Biochemist: The target is bacterial carbamoyl-phosphate synthase (glutamine-hydrolyzing), or one domain of it: MDAVRNVSTKISYGIEGSGKHVAILDFGIKQNIINCFKARGCKITVFNGFTSAKDVLAVNPDLVFLSNGPGDPADLVEVIEVMKELVSKVPITGICLGHQLLAIALGGKTSKLKFGHRGCNHPVKDLEENKVYITSQNHGYYVSELPKEMKVTHLSVNDGTIEGMRHNKLPIFSVQFHPEACPGPKDIEVIFDKFLQVN

The starting nanobody is: EVQLVESGGGVVQPGGSLRLSCAASGFSVADHGGYWYRQAAGIERELIAAINEGGVTWYVDSVKGRFTISRDNSENTMYLQMNSLRAEDTGLYYCATIARISRGLQRVYWGQGTLVTVSS

A model of the two together, with the target as the first chain:
Amino acid sequence: MDAVRNVSTKISYGIEGSGKHVAILDFGIKQNIINCFKARGCKITVFNGFTSAKDVLAVNPDLVFLSNGPGDPADLVEVIEVMKELVSKVPITGICLGHQLLAIALGGKTSKLKFGHRGCNHPVKDLEENKVYITSQNHGYYVSELPKEMKVTHLSVNDGTIEGMRHNKLPIFSVQFHPEACPGPKDIEVIFDKFLQVN
Amino acid sequence: EVQLVESGGGVVQPGGSLRLSCAASGFSVADHGGYWYRQAAGIERELIAAINEGGVTWYVDSVKGRFTISRDNSENTMYLQMNSLRAEDTGLYYCATIARISRGLQRVYWGQGTLVTVSS
């Protein structure tokens, strides 16, 4: 399936900023994700989703962000290989598809939801902050298993599925839900601050 | 292998109390987060109580002040003390944790559930 190839930017582009330099791998990124990084003063480079690790690292980013996108993450074998090359070399964050790809690259597994998580009223517990947030979700796959080097950071209130993860040692943090797409209070946008602080 | 076994469910009148137990094997409750979910008939299950590795607790608003999650490391068991029970607390109660399977992977594990019925 080439759905990501159809929606990814064909030509890399940049957005000026005085803050951290975020290199984005674009798998069909929602514009409001870019807006959230812009609002935090970031310099942004947006790459085609199939860009090599070498080319991503050549712009010396402060972190890599893996976007949302369509399809089964397990089908994106070449992207997964790029993620494996990046993992030990640069901080990595992600949302939705990016979260799923990163989990596979780290040795985890994804599974298909029977009906999907779709809508704007999905409660998620942040296990580290000990708080529940209402989130927007639009996905048919989820991370079902993680290697022991990872920690689950977020858990679905309704079905107990994994909704967020970080690495115990490496600067890696990602979430399944869409913090940029909140129809109510924008308190979940704190996730973007956590991305920029990943350590 | 990781197992969770709930017990302590039963029939109780409104205003009554029950203590649910979640006996764990294959991991230490001292080193893992613990969770209680409940599921009423025809409704999605919901997270109602949690305890982290450091003993910090969380409760959904509908049970806050009435339910207490705890654990006993010497018995390797997690508990849910339920006081001031109401008809809407009727449901199947599951404990859960995130624990390692063989080959170094981890996932969410569930017990089989214990039924709580609050009726006059």

Structural biologist: Every structure and outcome we discuss is a computed prediction, not a laboratory measurement.

Biochemist: Numbering each chain sequentially, the first step changes binder Glu53 to Leu in CDR2 and Ile101 to Leu in CDR3. Neither has a steady target contact. I claim the variant binds better. Agree or disagree?

Structural biologist: Disagree; it is predicted to bind far worse, with no reliable placement on the target. The contacts don't explain why, and the starting sequence remains our working design.

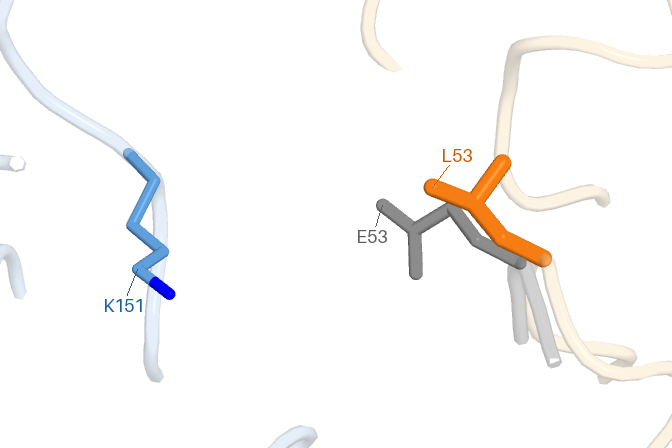
Binder Glu53 to Leu near target Lys151, with the old side chain gray, the new one orange and the target blue. Only one of the repeated predictions is pictured each time, with dashes for its possible hydrogen bonds; the description keeps to bonds found in a majority of the models.

Biochemist: How would you categorise Gly54 to Asp, at a CDR2 position with no consistent target contact: affinity-enhancing, reducing or neutral?

Structural biologist: Neutral, by prediction. Aspartate finds no lasting partner either, which may be why its charge is tolerated. Elsewhere, binder Arg107 comes to rest against target Glu145, but the mutation is not kept.

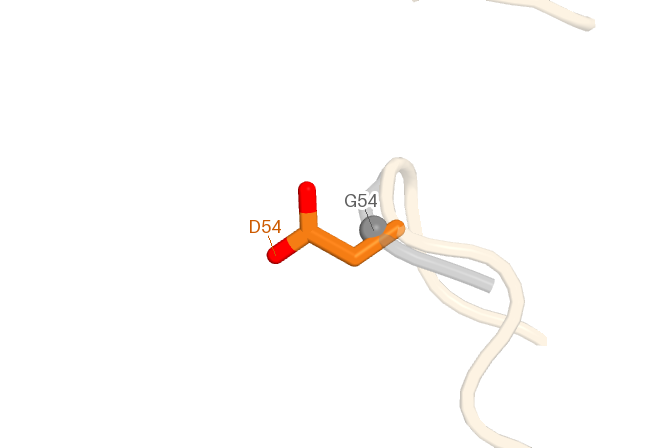
Binder Gly54 to Asp, with no target residue close enough to draw.

Biochemist: CDR1's Tyr35 lies against target Leu127 and Leu155, while CDR2's Val56 grazes target Asn130. How does Tyr35 to Trp with Val56 to Thr alter the interaction?

Structural biologist: The modelled interaction is greatly diminished, with no clear binding mode, so we drop both. Tryptophan may be too bulky beside those leucines, though its effect can't be separated from threonine's.

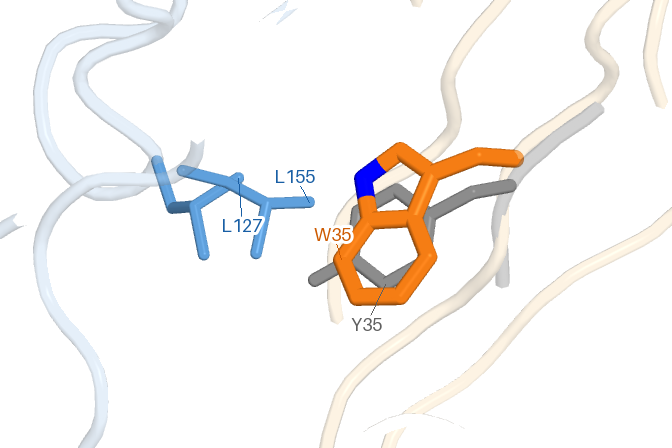
Binder Tyr35 to Trp beside target Leu127 and Leu155.

Biochemist: In CDR3, Val108 lightly brushes target Leu155 and Gly160. Rate Val108 to Gln as positive, negative or null for affinity.

Structural biologist: Strongly negative, most likely: the predicted complex becomes uncertain, and valine stays. Despite its light contact, this position may need a compact, nonpolar side chain next to the target's leucine. Glutamine is longer, and its amide needs hydrogen-bond partners.

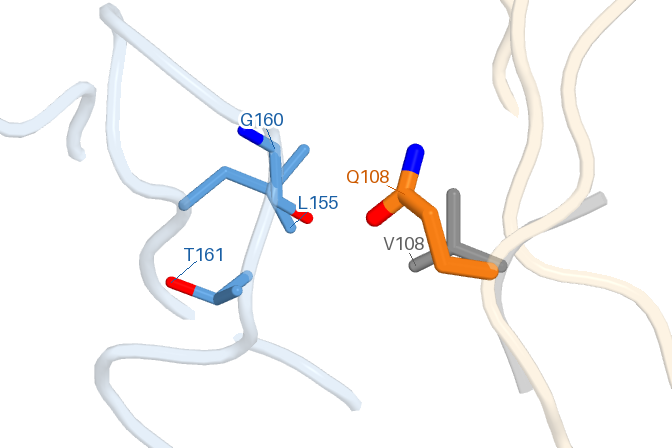
Binder Val108 to Gln with target Leu155, Gly160 and Thr161.

Biochemist: Now take Ile101 to Leu alone, where the isoleucine has no regular target partner. Is this a poorer binder than the working design?

Structural biologist: No, it is predicted to be better, and becomes the working design. Binder Leu101 just reaches target Glu145, and binder Leu105 gains contact with target Lys109. Moving the side-chain branch away from the backbone may let CDR3 settle differently. This also implicates Glu53 to Leu, alone or in combination, in the first step's loss.

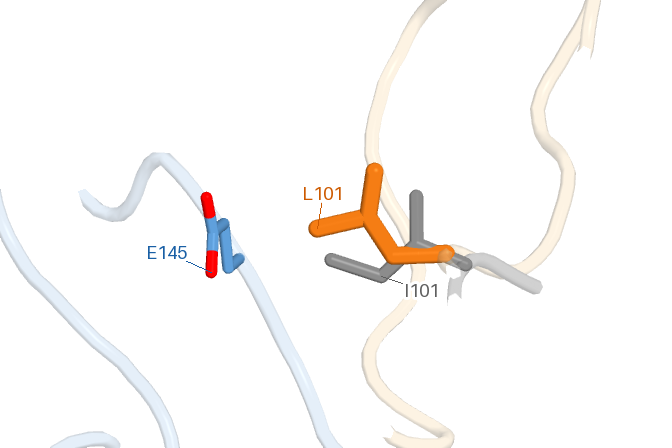
Binder Ile101 to Leu near target Glu145.

Biochemist: Next come Tyr35 to Lys and, in CDR3, Arg103 to Gln. The tyrosine meets the target's leucine pair; the arginine forms a salt bridge with target Glu145 but sits near the positive target Lys109. Suppose I claim this variant binds better.

Structural biologist: I disagree; it is computed to bind far worse, without a dependable orientation, and neither mutation is retained. A charge against the leucines is a plausible cost, but the pairing prevents assigning blame.

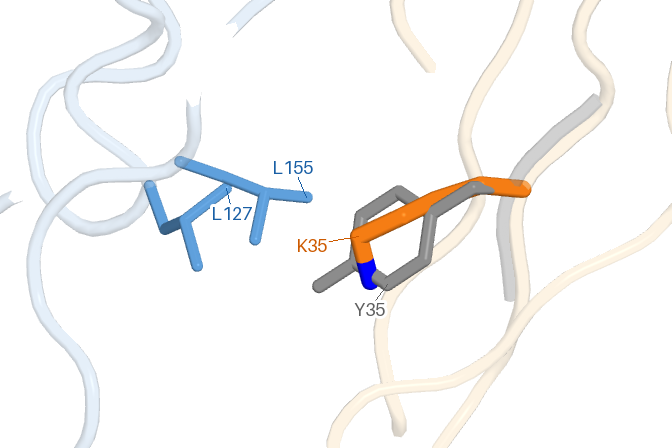
Binder Tyr35 to Lys, superimposed on the earlier complex, with target Leu127 and Leu155.

Biochemist: Categorise Tyr35 to Leu, at that same leucine patch, together with Gly104 to Glu. This CDR3 glycine makes a backbone-to-backbone hydrogen bond with target Lys148.

Structural biologist: Sharply affinity-reducing in the prediction, so both are discarded. No convincing complex emerges. Leucine is hydrophobic but lacks the ring's reach, and glutamate could restrict a backbone shape that glycine allows. Either might be responsible.

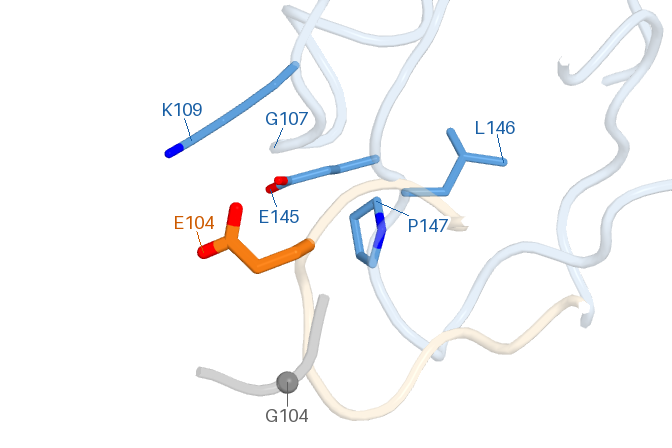
Binder Gly104 to Glu, overlaid on the earlier complex, near target Lys109, Glu145, Leu146 and Pro147.

Biochemist: CDR3's Gln106 rests against target Leu146, pairs backbones with it, and hydrogen-bonds to the backbone of target Pro147 and Met150. What does Gln106 to Ser do to the interaction?

Structural biologist: It is predicted to be much diminished, leaving the binder's position unresolved. Serine can hydrogen-bond, but is probably too short to reach the same backbone groups. We keep glutamine.

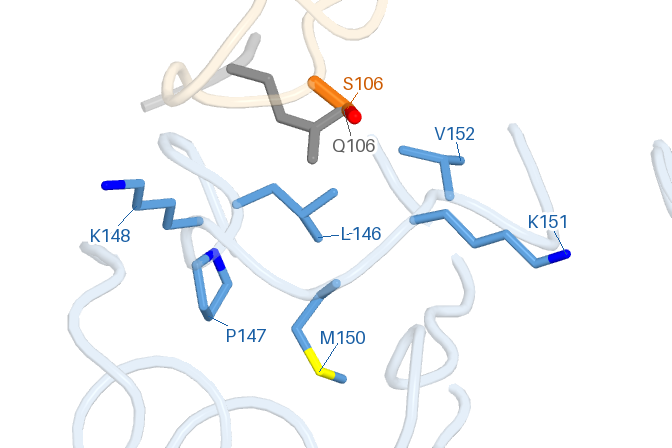
Binder Gln106 to Ser among target Leu146, Pro147, Lys148 and Met150.

Biochemist: Trp58 in CDR2 lies across target Lys125, Asn130 and Val132. Is Trp58 to Glu positive, negative or null for affinity?

Structural biologist: Most likely very negative, as modelled, with no trustworthy docking. Glutamate might seem a good partner for lysine, but the broad ring probably matters more, covering the valine and the lysine's hydrocarbon stem. Tryptophan stays.

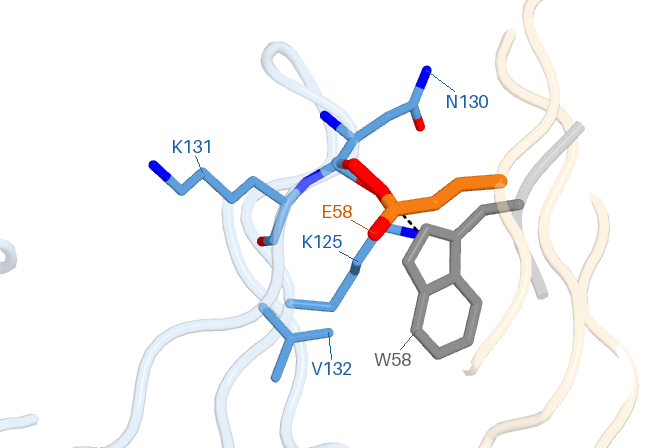
Binder Trp58 to Glu with target Lys125, Asn130, Lys131 and Val132.

Biochemist: Consider Gln106 to Pro with Val108 to Arg. The glutamine holds target Leu146, Pro147 and Met150; the valine now skims target Leu155, Gly160 and Ile162. Is this a poorer binder?

Structural biologist: Yes, far poorer by prediction, with no settled arrangement, so we leave it behind. Proline lacks both the side-chain amide and the backbone NH, while arginine brings bulk and charge to a nonpolar spot. Both could contribute.

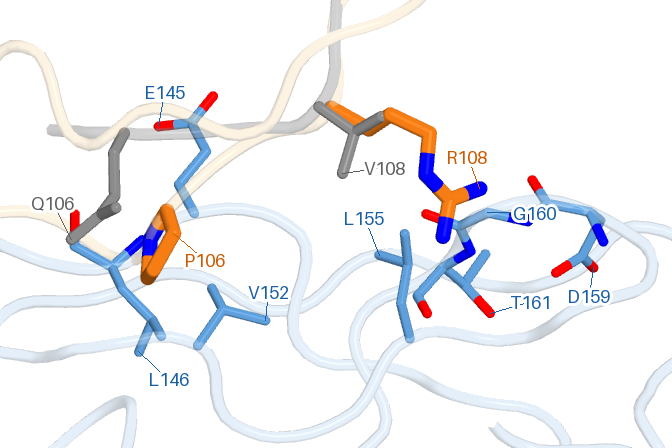
Binder Gln106 to Pro and Val108 to Arg, superimposed on the earlier complex, near target Leu146, Val152, Leu155 and Gly160.

Biochemist: Gly104 to Lys and Gln106 to Tyr both change residues that hydrogen-bond to the target backbone between Leu146 and Met150. My claim is that this binds better than the working design. Agree?

Structural biologist: No; expected binding is far worse, and neither carries forward. The binder can't be placed reliably. Tyrosine probably cannot reproduce the amide's bonding geometry, and lysine may disturb the loop.

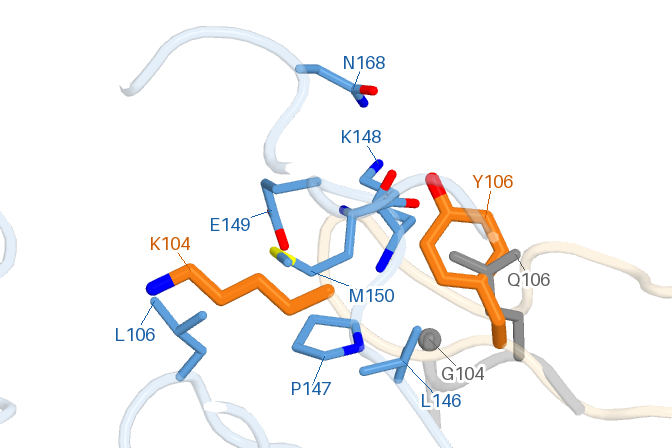
Binder Gln106 to Tyr and Gly104 to Lys, overlaid on the earlier complex, near target Leu146, Pro147, Lys148 and Met150.

Biochemist: Which category fits Gln106 to Ala alone, given the glutamine's bonds to target Leu146, Pro147 and Met150?

Structural biologist: Strongly affinity-reducing, as computed, and we discard it. No well-defined complex forms. Alanine retains the backbone groups, so, as with serine, the loss points to glutamine's side chain.

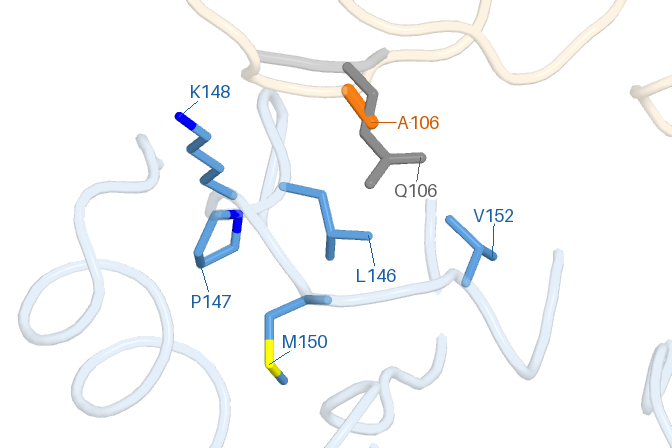
Binder Gln106 to Ala with target Leu146, Pro147, Lys148, Met150 and Val152.

Biochemist: How does Tyr35 to Val alone alter the interaction, replacing the ring against target Leu127 and Leu155?

Structural biologist: The predicted interaction is severely diminished and its geometry uncertain, so tyrosine stays. This isolates the position: hydrophobicity alone seems insufficient, and valine is probably too small to span both leucines.

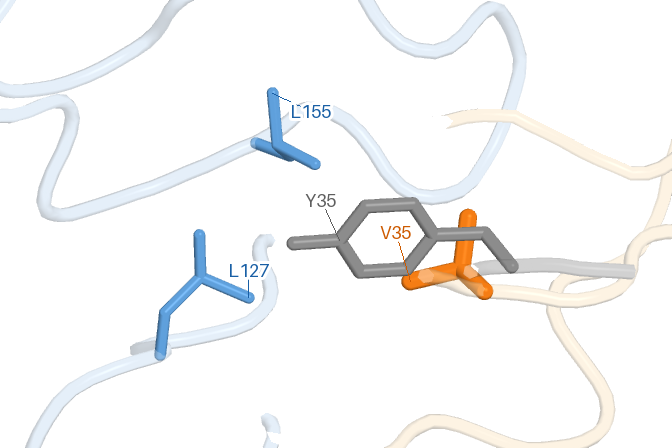
Binder Tyr35 to Val beside target Leu127 and Leu155.

Biochemist: Rate Asn52 to Asp with Arg103 to Ser. The CDR2 asparagine has no persistent target contact; the arginine still bridges to target Glu145 close to target Lys109.

Structural biologist: Positive, most likely, according to the prediction, and both join the working design. Neither new residue holds a steady target contact, but binder Gln106 now also leans on target Lys148. Relieving repulsion from target Lys109 may outweigh losing the salt bridge, although the aspartate could contribute too.

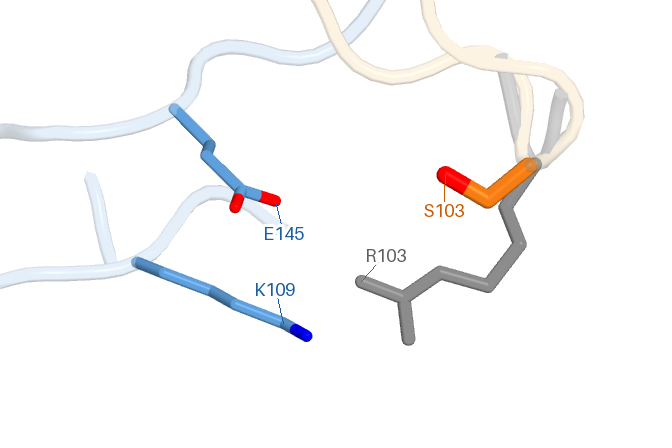
Binder Arg103 to Ser with target Lys109 and Glu145.

Biochemist: Take Gly34 to Leu in CDR1 with Leu101 to Asn. The glycine has no stable target contact, and the leucine now sits against target Glu145. Is the variant a poorer binder?

Structural biologist: No, it is modelled as a better one, and both are kept. Binder Asn101 hydrogen-bonds to target Glu145, and binder Arg100 to the backbone of target Lys148. Meanwhile, binder Leu105 loses contact with target Lys109 and Leu146, and binder Gln106 loses its bond to target Pro147. A polar donor plausibly suits the glutamate better, but binder Leu34, though without a steady target contact, might help indirectly.

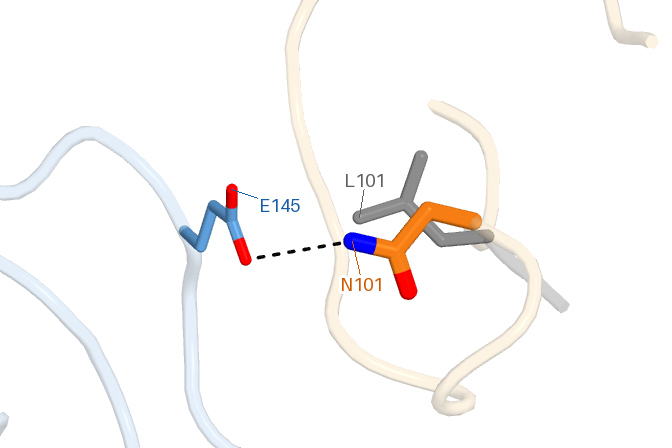
Binder Leu101 to Asn beside target Glu145.

Biochemist: Which design comes out best overall?

Structural biologist: The one carrying Gly34 to Leu, Asn52 to Asp, Ile101 to Asn by way of leucine, and Arg103 to Ser. It is predicted to bind far better than the start, with a confidently modelled interface: EVQLVESGGGVVQPGGSLRLSCAASGFSVADHGLYWYRQAAGIERELIAAIDEGGVTWYVDSVKGRFTISRDNSENTMYLQMNSLRAEDTGLYYCATIARNSSGLQRVYWGQGTLVTVSS

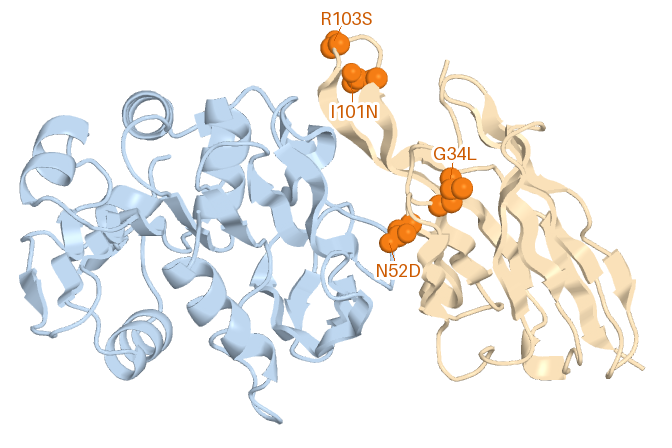
The whole final complex, with the target pale blue, the binder pale orange and side chains that differ from the start as orange spheres.

Biochemist: So what does this target want from a binder?

Structural biologist: The predictions favor aromatic rings on its nonpolar patches: binder Tyr35 against target Leu127 and Leu155, and binder Trp58 over target Lys125, Asn130 and Val132. They also favor the long amide of binder Gln106 reaching the target backbone, and a small hydrophobic residue at binder position 108.

The framework contributes contacts that no step probes. Its Tyr37 and Glu44 hydrogen-bond to target Ser156 and Asn158 respectively, its Leu47 pairs backbones with target Val157, and its Trp110 covers target Asp159 and Gly160.

Near target Glu145 and Lys109, the predictions lean toward a neutral hydrogen-bond donor at binder position 101 and a small uncharged residue at 103, though each arrives with a second mutation. In the binder, they argue against shortening Gln106, shrinking Tyr35, trading Trp58 for an acid, or putting a longer polar side chain at 108. They also suggest caution at Glu53 and Gly104, where the evidence comes only from paired mutations.